The target is LptC from Chlorobiaceae, a periplasmic protein of the lipopolysaccharide export system: MLSGCGNPVKERRSPETGFIGLDHPVQESWKVRIALTENGVRRGVIEAGHGAEYRKNKSSEHHLDQGVRVDLFDINGHTTTTISAGKAVVHDNQDIEAEGNVIITSEGSTVIKTEYVKRTAKDKMIRSERFVTITRPGETIRGEGFETDQALRRYRIFRGSGESFIKQ

The starting design is a 64-residue minibinder: NNKEKGSRAKIIPEGGDATIESDRDDENDTESKIKIYFDGEIIDIKLKADEDTEFELKLKPKKQ

Modelled complex:
């Protein structure tokens, strides 16, 4: 008969992002690139191998995986900070949650390693409540939670300890 | 210059919790400001590369 479509590839009903509440994406994409903007100025770029957009009422979320990289720019357009992670969620308000072997690097040789961060678009701060290690030449600080500015110039580390050395 | 000389701070909580703020480069690469909140107190440390100083902070709560 004429119903011989042996072609439905198994459509994914839920993306493999691991975040709660995922039914069906309204759109899936590969080689995803999302711009972060403030007042018409590009403040960063998010790239991932795969992304899925979910829409609920008037809001949406992009769930990203397969290699997530976020580049953040200063007011002069220079990249100051890079975040890599296994997966991420980008919200309508441009908040970003990143999870899975999170590594944050700055042009000033600061490296932050943790399992989860959230960057809040409102204040551009990067925060986590997870265990964190912050390193740079001569310095190693650890803690349970942290806050930092986008350029990693000032950090506050909770339940912290470590060592800092500045060479002459 | 100065591979062996410089200023150091070690922060070692021995009970209680310390919040550490670090401000690595407000003015140039030769200074670092560290502020430690512990047991209701604030400890301000400025590390200057041209000073040969060491700070070792073993932090114990008064009621421990």

The site lies along the target's last strands, from R153 to Q168, with R136, E139 and I141 nearby. Binder strand 1 forms backbone hydrogen bonds with G162, S164 and I166, while strand 2 pairs with Y155 and I157. Throughout, residues numbered above 100 belong to the target and the rest to the binder.

All structures and binding effects here are computed estimates that experiments would have to confirm. Each variant is built on and compared with the reference, the best design so far.

## Variant 1: K3R/E21H/A49V

E21, on strand 2, forms a salt bridge with R156. Among the loop residues, A49 rests against I166 and K3 has no lasting target contact. With K3R/E21H/A49V, predicted binding is reduced.

H21 still lies against R156 but loses the salt bridge, and V49 reaches Q168 as well as I166. Either the lost charge or the added bulk could be responsible. The starting design remains the reference.

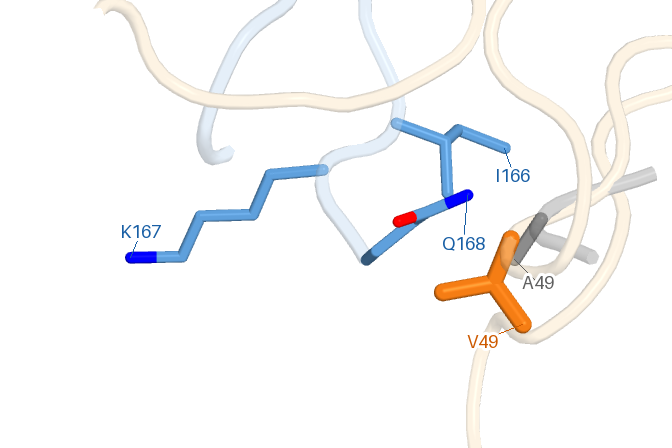
A49V near target I166, K167 and Q168, with the old side chain gray, the new one orange and target residues blue. Here and below, any dashes link polar atoms that lie close in one sampled model; only those that persist from model to model count as bonds in the text.

## Variant 2: R8A/K10N/T19R

On strand 1, R8 forms a salt bridge with E163 and touches F165, and K10 also meets E163. T19, on strand 2, sits against R156 and F158. Predicted affinity falls sharply with R8A/K10N/T19R.

A8 keeps only F165, N10 hardly reaches the target, and R19 puts a positive charge beside R156. Repulsion there and weaker contact with E163 are both plausible costs. The edits are dropped.

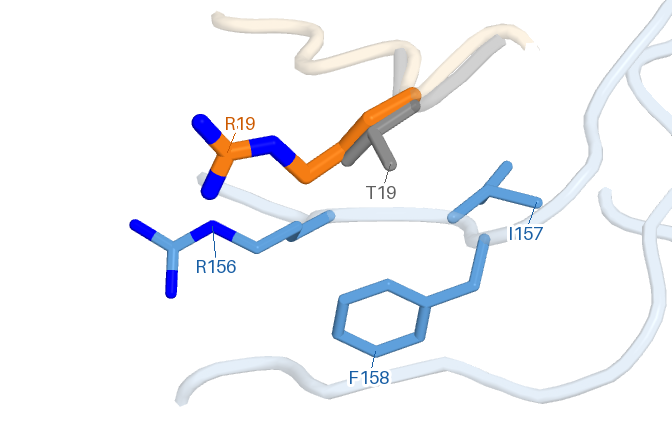
T19R beside target R156, I157 and F158.

## Variant 3: K10A/D17V/E31P

K10 touches E163, loop residue D17 lies against R159, and E31 on strand 3 grazes I166. For K10A/D17V/E31P, predicted binding is greatly reduced.

The variant has no reliable modelled placement, so its contacts cannot be interpreted. Proline lacks the backbone NH used in strand pairing and may disturb the fold, but the other edits could also matter. None is kept.

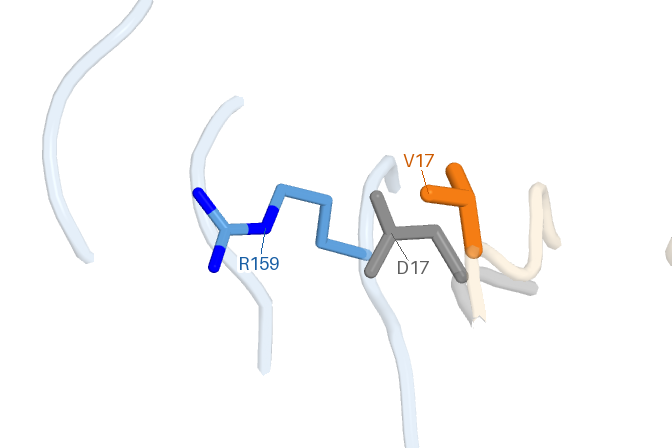
D17V near target R159, with the variant laid onto the earlier design's pose.

## Variant 4: A9V/D25S/F55Y

A9, on strand 1, pairs with the backbone of S164. Neither loop residue D25 nor F55 on strand 5 holds a target contact. The A9V/D25S/F55Y variant is predicted to bind more tightly.

V9 keeps the pairing, S25 brushes R153, and the unedited S22 gains a hydrogen bond to E139. Valine favors strands and may steady this one, although its contribution is not isolated. This variant becomes the reference.

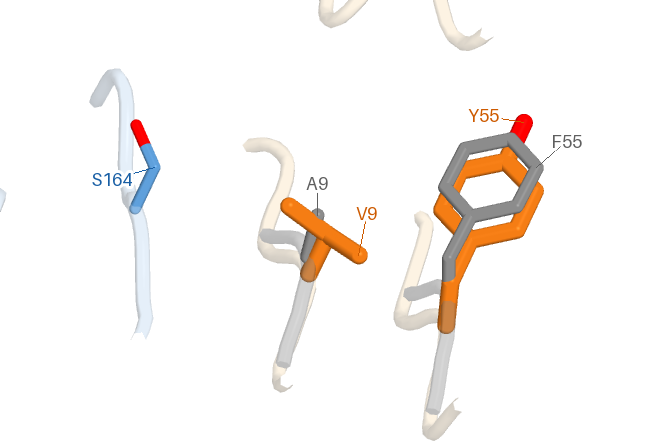
A9V and F55Y, shown with target S164.

## Variant 5: I11V/A49E

I11, on strand 1, pairs with G162, while A49 now only skims I166, K167 and Q168. I11V/A49E brings a large fall in predicted affinity.

V11 preserves the backbone bond and E49 just reaches Q168. Other residues gain contact with I166, but R8 leaves F165 and L47 leaves S164. A shorter side chain at 11 or a larger one at 49 may upset the fit. The reference stands.

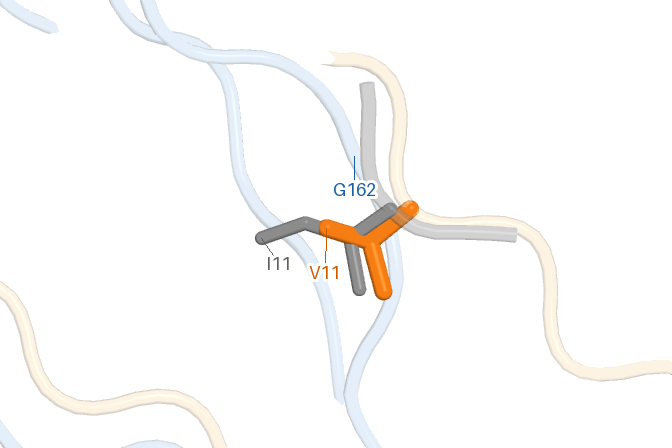
I11V opposite target G162.

## Variant 6: K5R/P13R

Loop residue K5 lies against Q168 and bonds to its backbone, and P13 on strand 1 touches S161. With K5R/P13R, the design is predicted to bind more weakly.

R5 retains the lysine's contacts, but R13 meets R159 instead of S161, and D23 loses its salt bridge to R154. An extra positive charge may suit this arginine-rich surface poorly. Neither edit is carried forward.

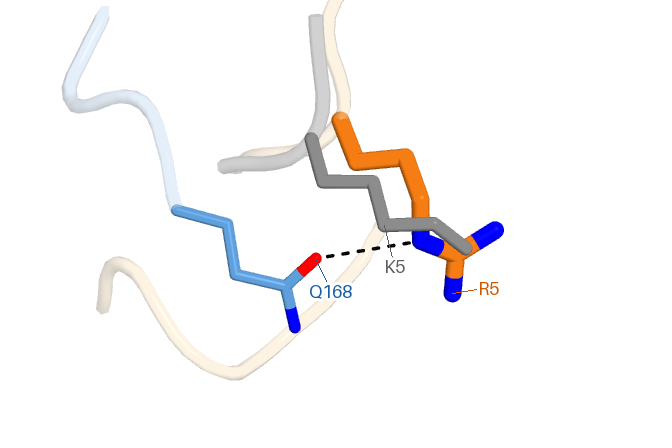
K5R beside target Q168.

## Variant 7: S22D/D29G

S22, on strand 2, pairs with Y155, rests against it and hydrogen-bonds to E139. Loop residue D29 grazes I166. Predicted binding is improved by S22D/D29G.

D22 keeps the pairing and adds a salt bridge to R136 and a hydrogen bond to Y155. These may outweigh its closeness to the negative E139 and the loss of the D23 bridge to R154, though glycine could also ease the loop. Both edits enter the reference.

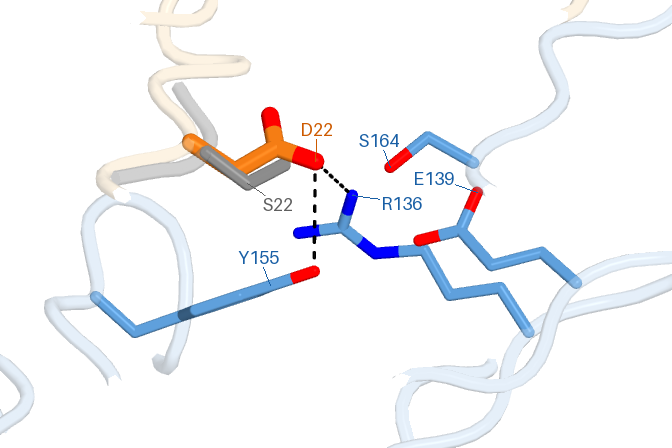
S22D among target R136, E139, Y155 and S164.

## Variant 8: E21Y/D50S

E21 forms its salt bridge with R156, and loop residue D50 lightly touches Q168. E21Y/D50S leaves predicted binding essentially unchanged.

Y21 lies against R156 without a bridge, and position 50 gains a backbone hydrogen bond to Q168. The bridge appears dispensable or compensated here, so its loss need not explain variant 1. The reference stays the same.

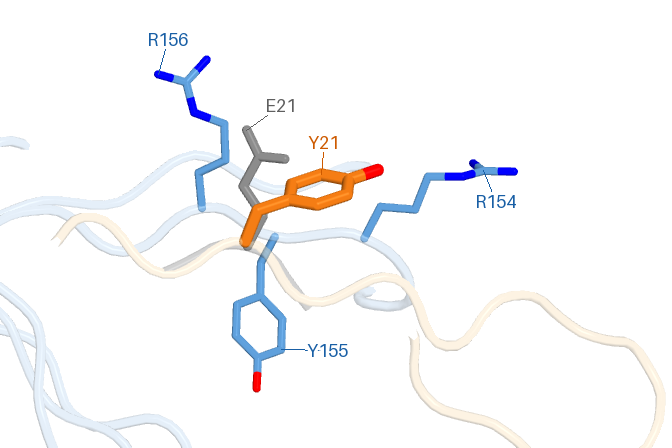
E21Y alongside target R154, Y155 and R156.

## Variant 9: K3S/K5F/D22V

K3 has no lasting partner, K5 bonds to Q168, and D22 sits against Y155 between the opposite charges of R136 and E139. With K3S/K5F/D22V, predicted affinity rises.

V22 keeps the pairing and contact with Y155, while F5 gives up Q168 and only brushes F165 and K167. I20 gains side-chain contact with I157, and D23 recovers its bridge to R154. Valine plausibly suits the strand and the neighboring aromatic ring while avoiding repulsion from E139. This is the new reference.

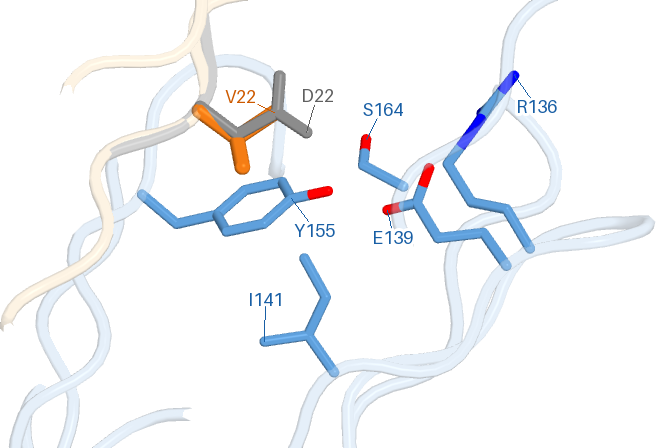
D22V with target R136, E139, I141, Y155 and S164.

## Variant 10: R8Q/E21D

R8 forms a salt bridge with E163 and touches F165, while E21 bridges to R156. Predicted binding is about the same after R8Q/E21D.

D21 preserves its bridge, whereas Q8 keeps only F165. The bridge to E163 therefore seems unnecessary here, which makes it a doubtful sole explanation for variant 2. The edits are not adopted.

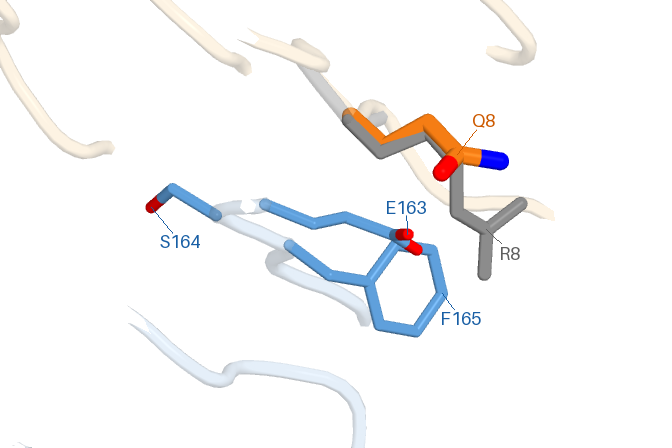
R8Q near target E163, S164 and F165.

## Variant 11: F5I/K10F/D17N

F5 skims F165 and K167, K10 meets E163, and D17 meets R159. The F5I/K10F/D17N variant is predicted to bind much more weakly.

F10 touches E163 and now pairs with S164, while I12 pairs with G162, suggesting that strand 1 has slipped in register. N17 hardly reaches R159, and E4 loses its contacts with F165 and K167. The altered pairing may be costly, but no single edit can be blamed. The reference is retained.

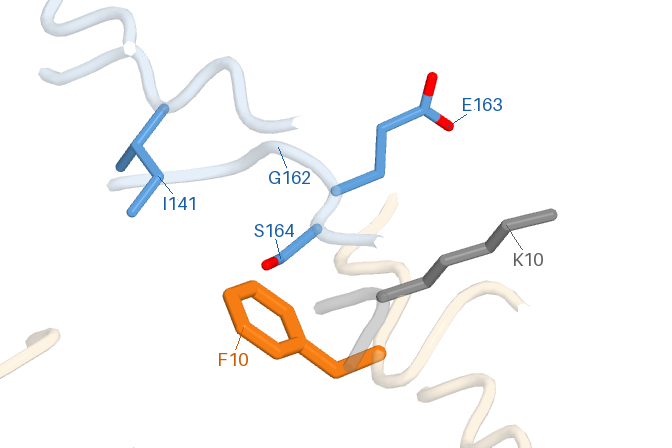
K10F with target I141, G162, E163 and S164.

## Variant 12: E4L/K10M

Loop residue E4 rests against F165 and forms a salt bridge with K167, and K10 touches E163. Predicted affinity holds roughly steady with E4L/K10M.

L4 only grazes F165, while M10 keeps the contact with E163. A long, flexible side chain may matter more than charge at position 10, which fits the losses in variants carrying asparagine, alanine or phenylalanine there. Neither edit is kept.

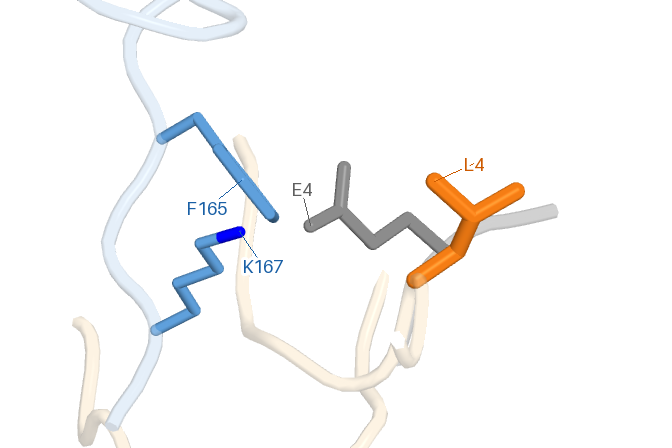
E4L near target F165 and K167.

## Variant 13: F5K/V22S/S25D

F5 brushes F165 and K167, V22 pairs with and rests against Y155, and S25 now touches R154. F5K/V22S/S25D restores the starting residues at these positions, and predicted binding is reduced.

K5 regains Q168 and S22 keeps Y155, but D25 has no lasting partner. E4 also loses K167, and I20 loses its side-chain contact with I157. This supports the replaced residues as a group, so they stay in the reference.

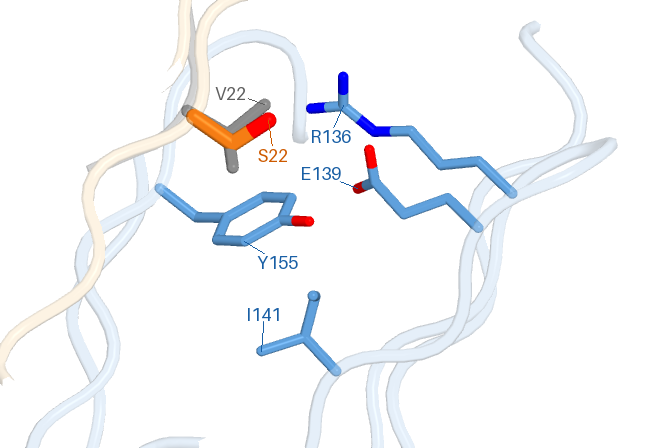
V22S among target R136, E139, I141 and Y155.

## Variant 14: E4D/F5V/I20N

E4 and F5 lie by F165 and K167. I20, on strand 2, pairs with I157 and nestles against I157, G160 and S161. Predicted affinity falls with E4D/F5V/I20N.

D4 keeps the salt bridge to K167, and V5 makes only glancing contacts. N20 retains the backbone pairing, but its side chain meets only G160. A polar amide probably fits poorly beside the nonpolar I157. These edits are discarded.

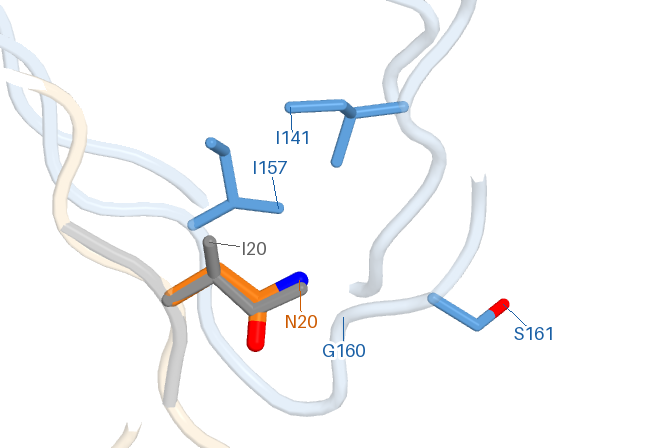
I20N with target I141, I157, G160 and S161.

## Variant 15: N2D/L47F

L47, on strand 4, rests against S164, while loop residue N2 has no lasting partner. Predicted binding is strongly reduced by N2D/L47F.

F47 meets I166 instead of S164, and E4 loses its bridge to K167. Since D2 also stays clear of the target, the bulkier ring is the likelier cause, perhaps by displacing this end of the interface. The reference is unaltered.

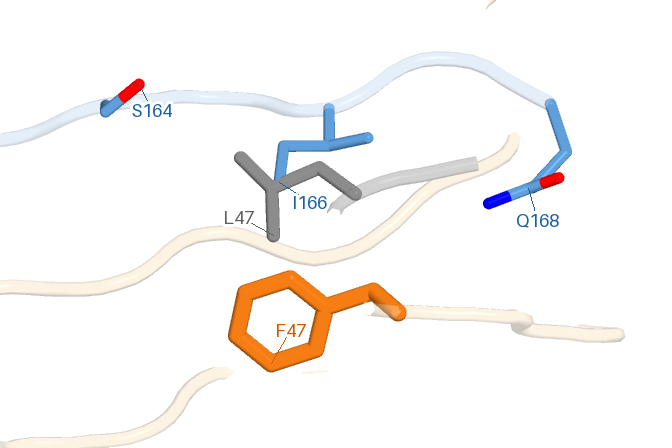
L47F near target S164, I166 and Q168.

## Variant 16: E4D/D26R/E31Q

E4 bridges to K167 and touches F165, loop residue D26 has no lasting partner, and E31 grazes I166. With E4D/D26R/E31Q, the design is predicted to bind more weakly.

D4 scarcely reaches K167, neither R26 nor Q31 holds a contact, and L47 and A49 lose theirs. Leucine was tolerated at position 4, so the missing bridge is an incomplete explanation. Added net positive charge near a basic surface may contribute. The edits are set aside.

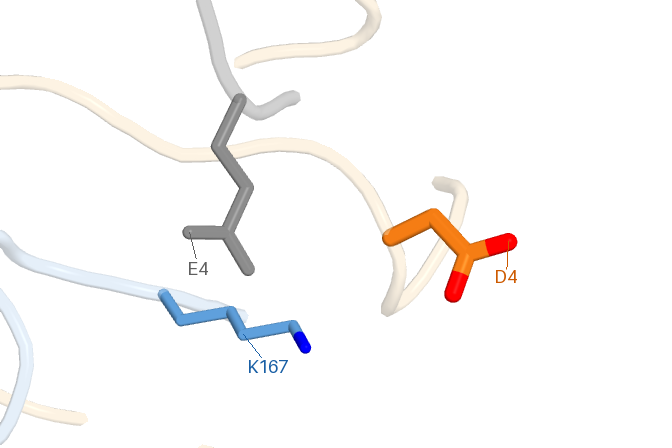
E4D near target K167, with the old binder laid onto the new pose.

## Variant 17: K10R/I11M

K10 touches E163, and I11 pairs with G162. For K10R/I11M, predicted binding is effectively unchanged.

R10 keeps the contact with E163, again consistent with a long side chain suiting this position. M11 preserves the pairing and also reaches I141 and E163, without a clear net benefit. The reference remains in place.

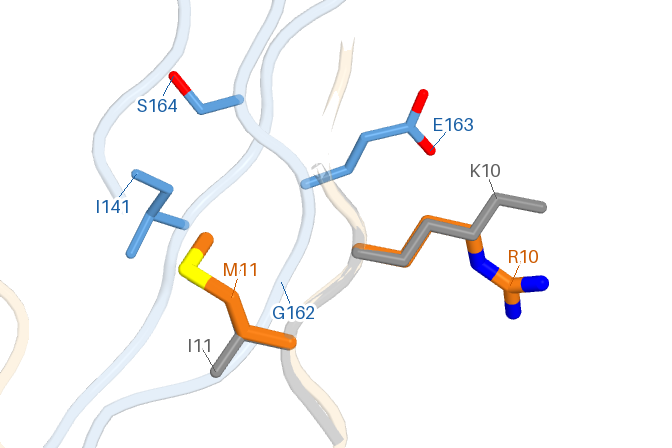
I11M and K10R with target I141, G162, E163 and S164.

## The final design

The best design is variant 9, which differs from the start by K3S/K5F/A9V/S22V/D25S/D29G/F55Y. Its modelled interface is confident, and it is predicted to bind much more tightly than the starting design.

Its sequence is: NNSEFGSRVKIIPEGGDATIEVDRSDENGTESKIKIYFDGEIIDIKLKADEDTEYELKLKPKKQ

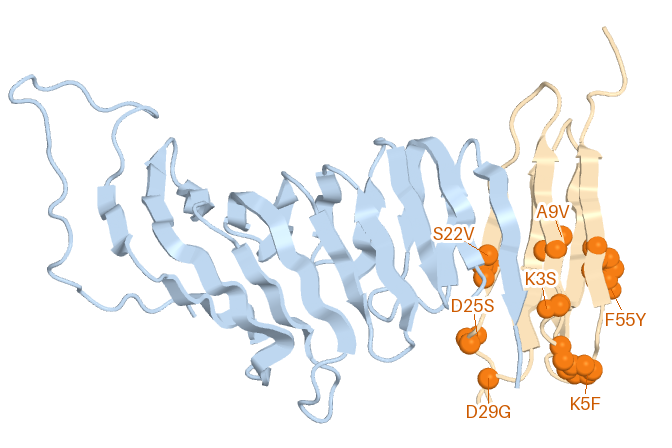
The final complex, with the target pale blue, the binder pale orange and side chains that differ from the start as orange spheres.

## What this target wants

The predictions favor a binder that pairs with two target strands in a preserved register. Binder S7, V9 and I11 meet I166, S164 and G162, while A18, I20, V22 and R24 follow the stretch from G160 back to R153. Because the edits came in groups, individual side-chain preferences remain inferences.

The favored designs have valine at 9 and 22, a nonpolar isoleucine at 20 beside I157, and isoleucine or methionine at 11. Position 10 accepts long, flexible lysine, arginine or methionine beside E163. Leucine at 47, alanine at 49 and phenylalanine at 5 are worth keeping, as are the acidic D17 and D23 facing R159 and R154. The salt bridges from positions 4, 8 and 21 each appear replaceable.

The predictions argue against adding arginine at 13 or 19 near the target's own arginines, enlarging 47 or 49, making 20 polar, or putting proline into a strand. Short or aromatic side chains at 10 also look unfavorable, as does any change that shifts the backbone pairing.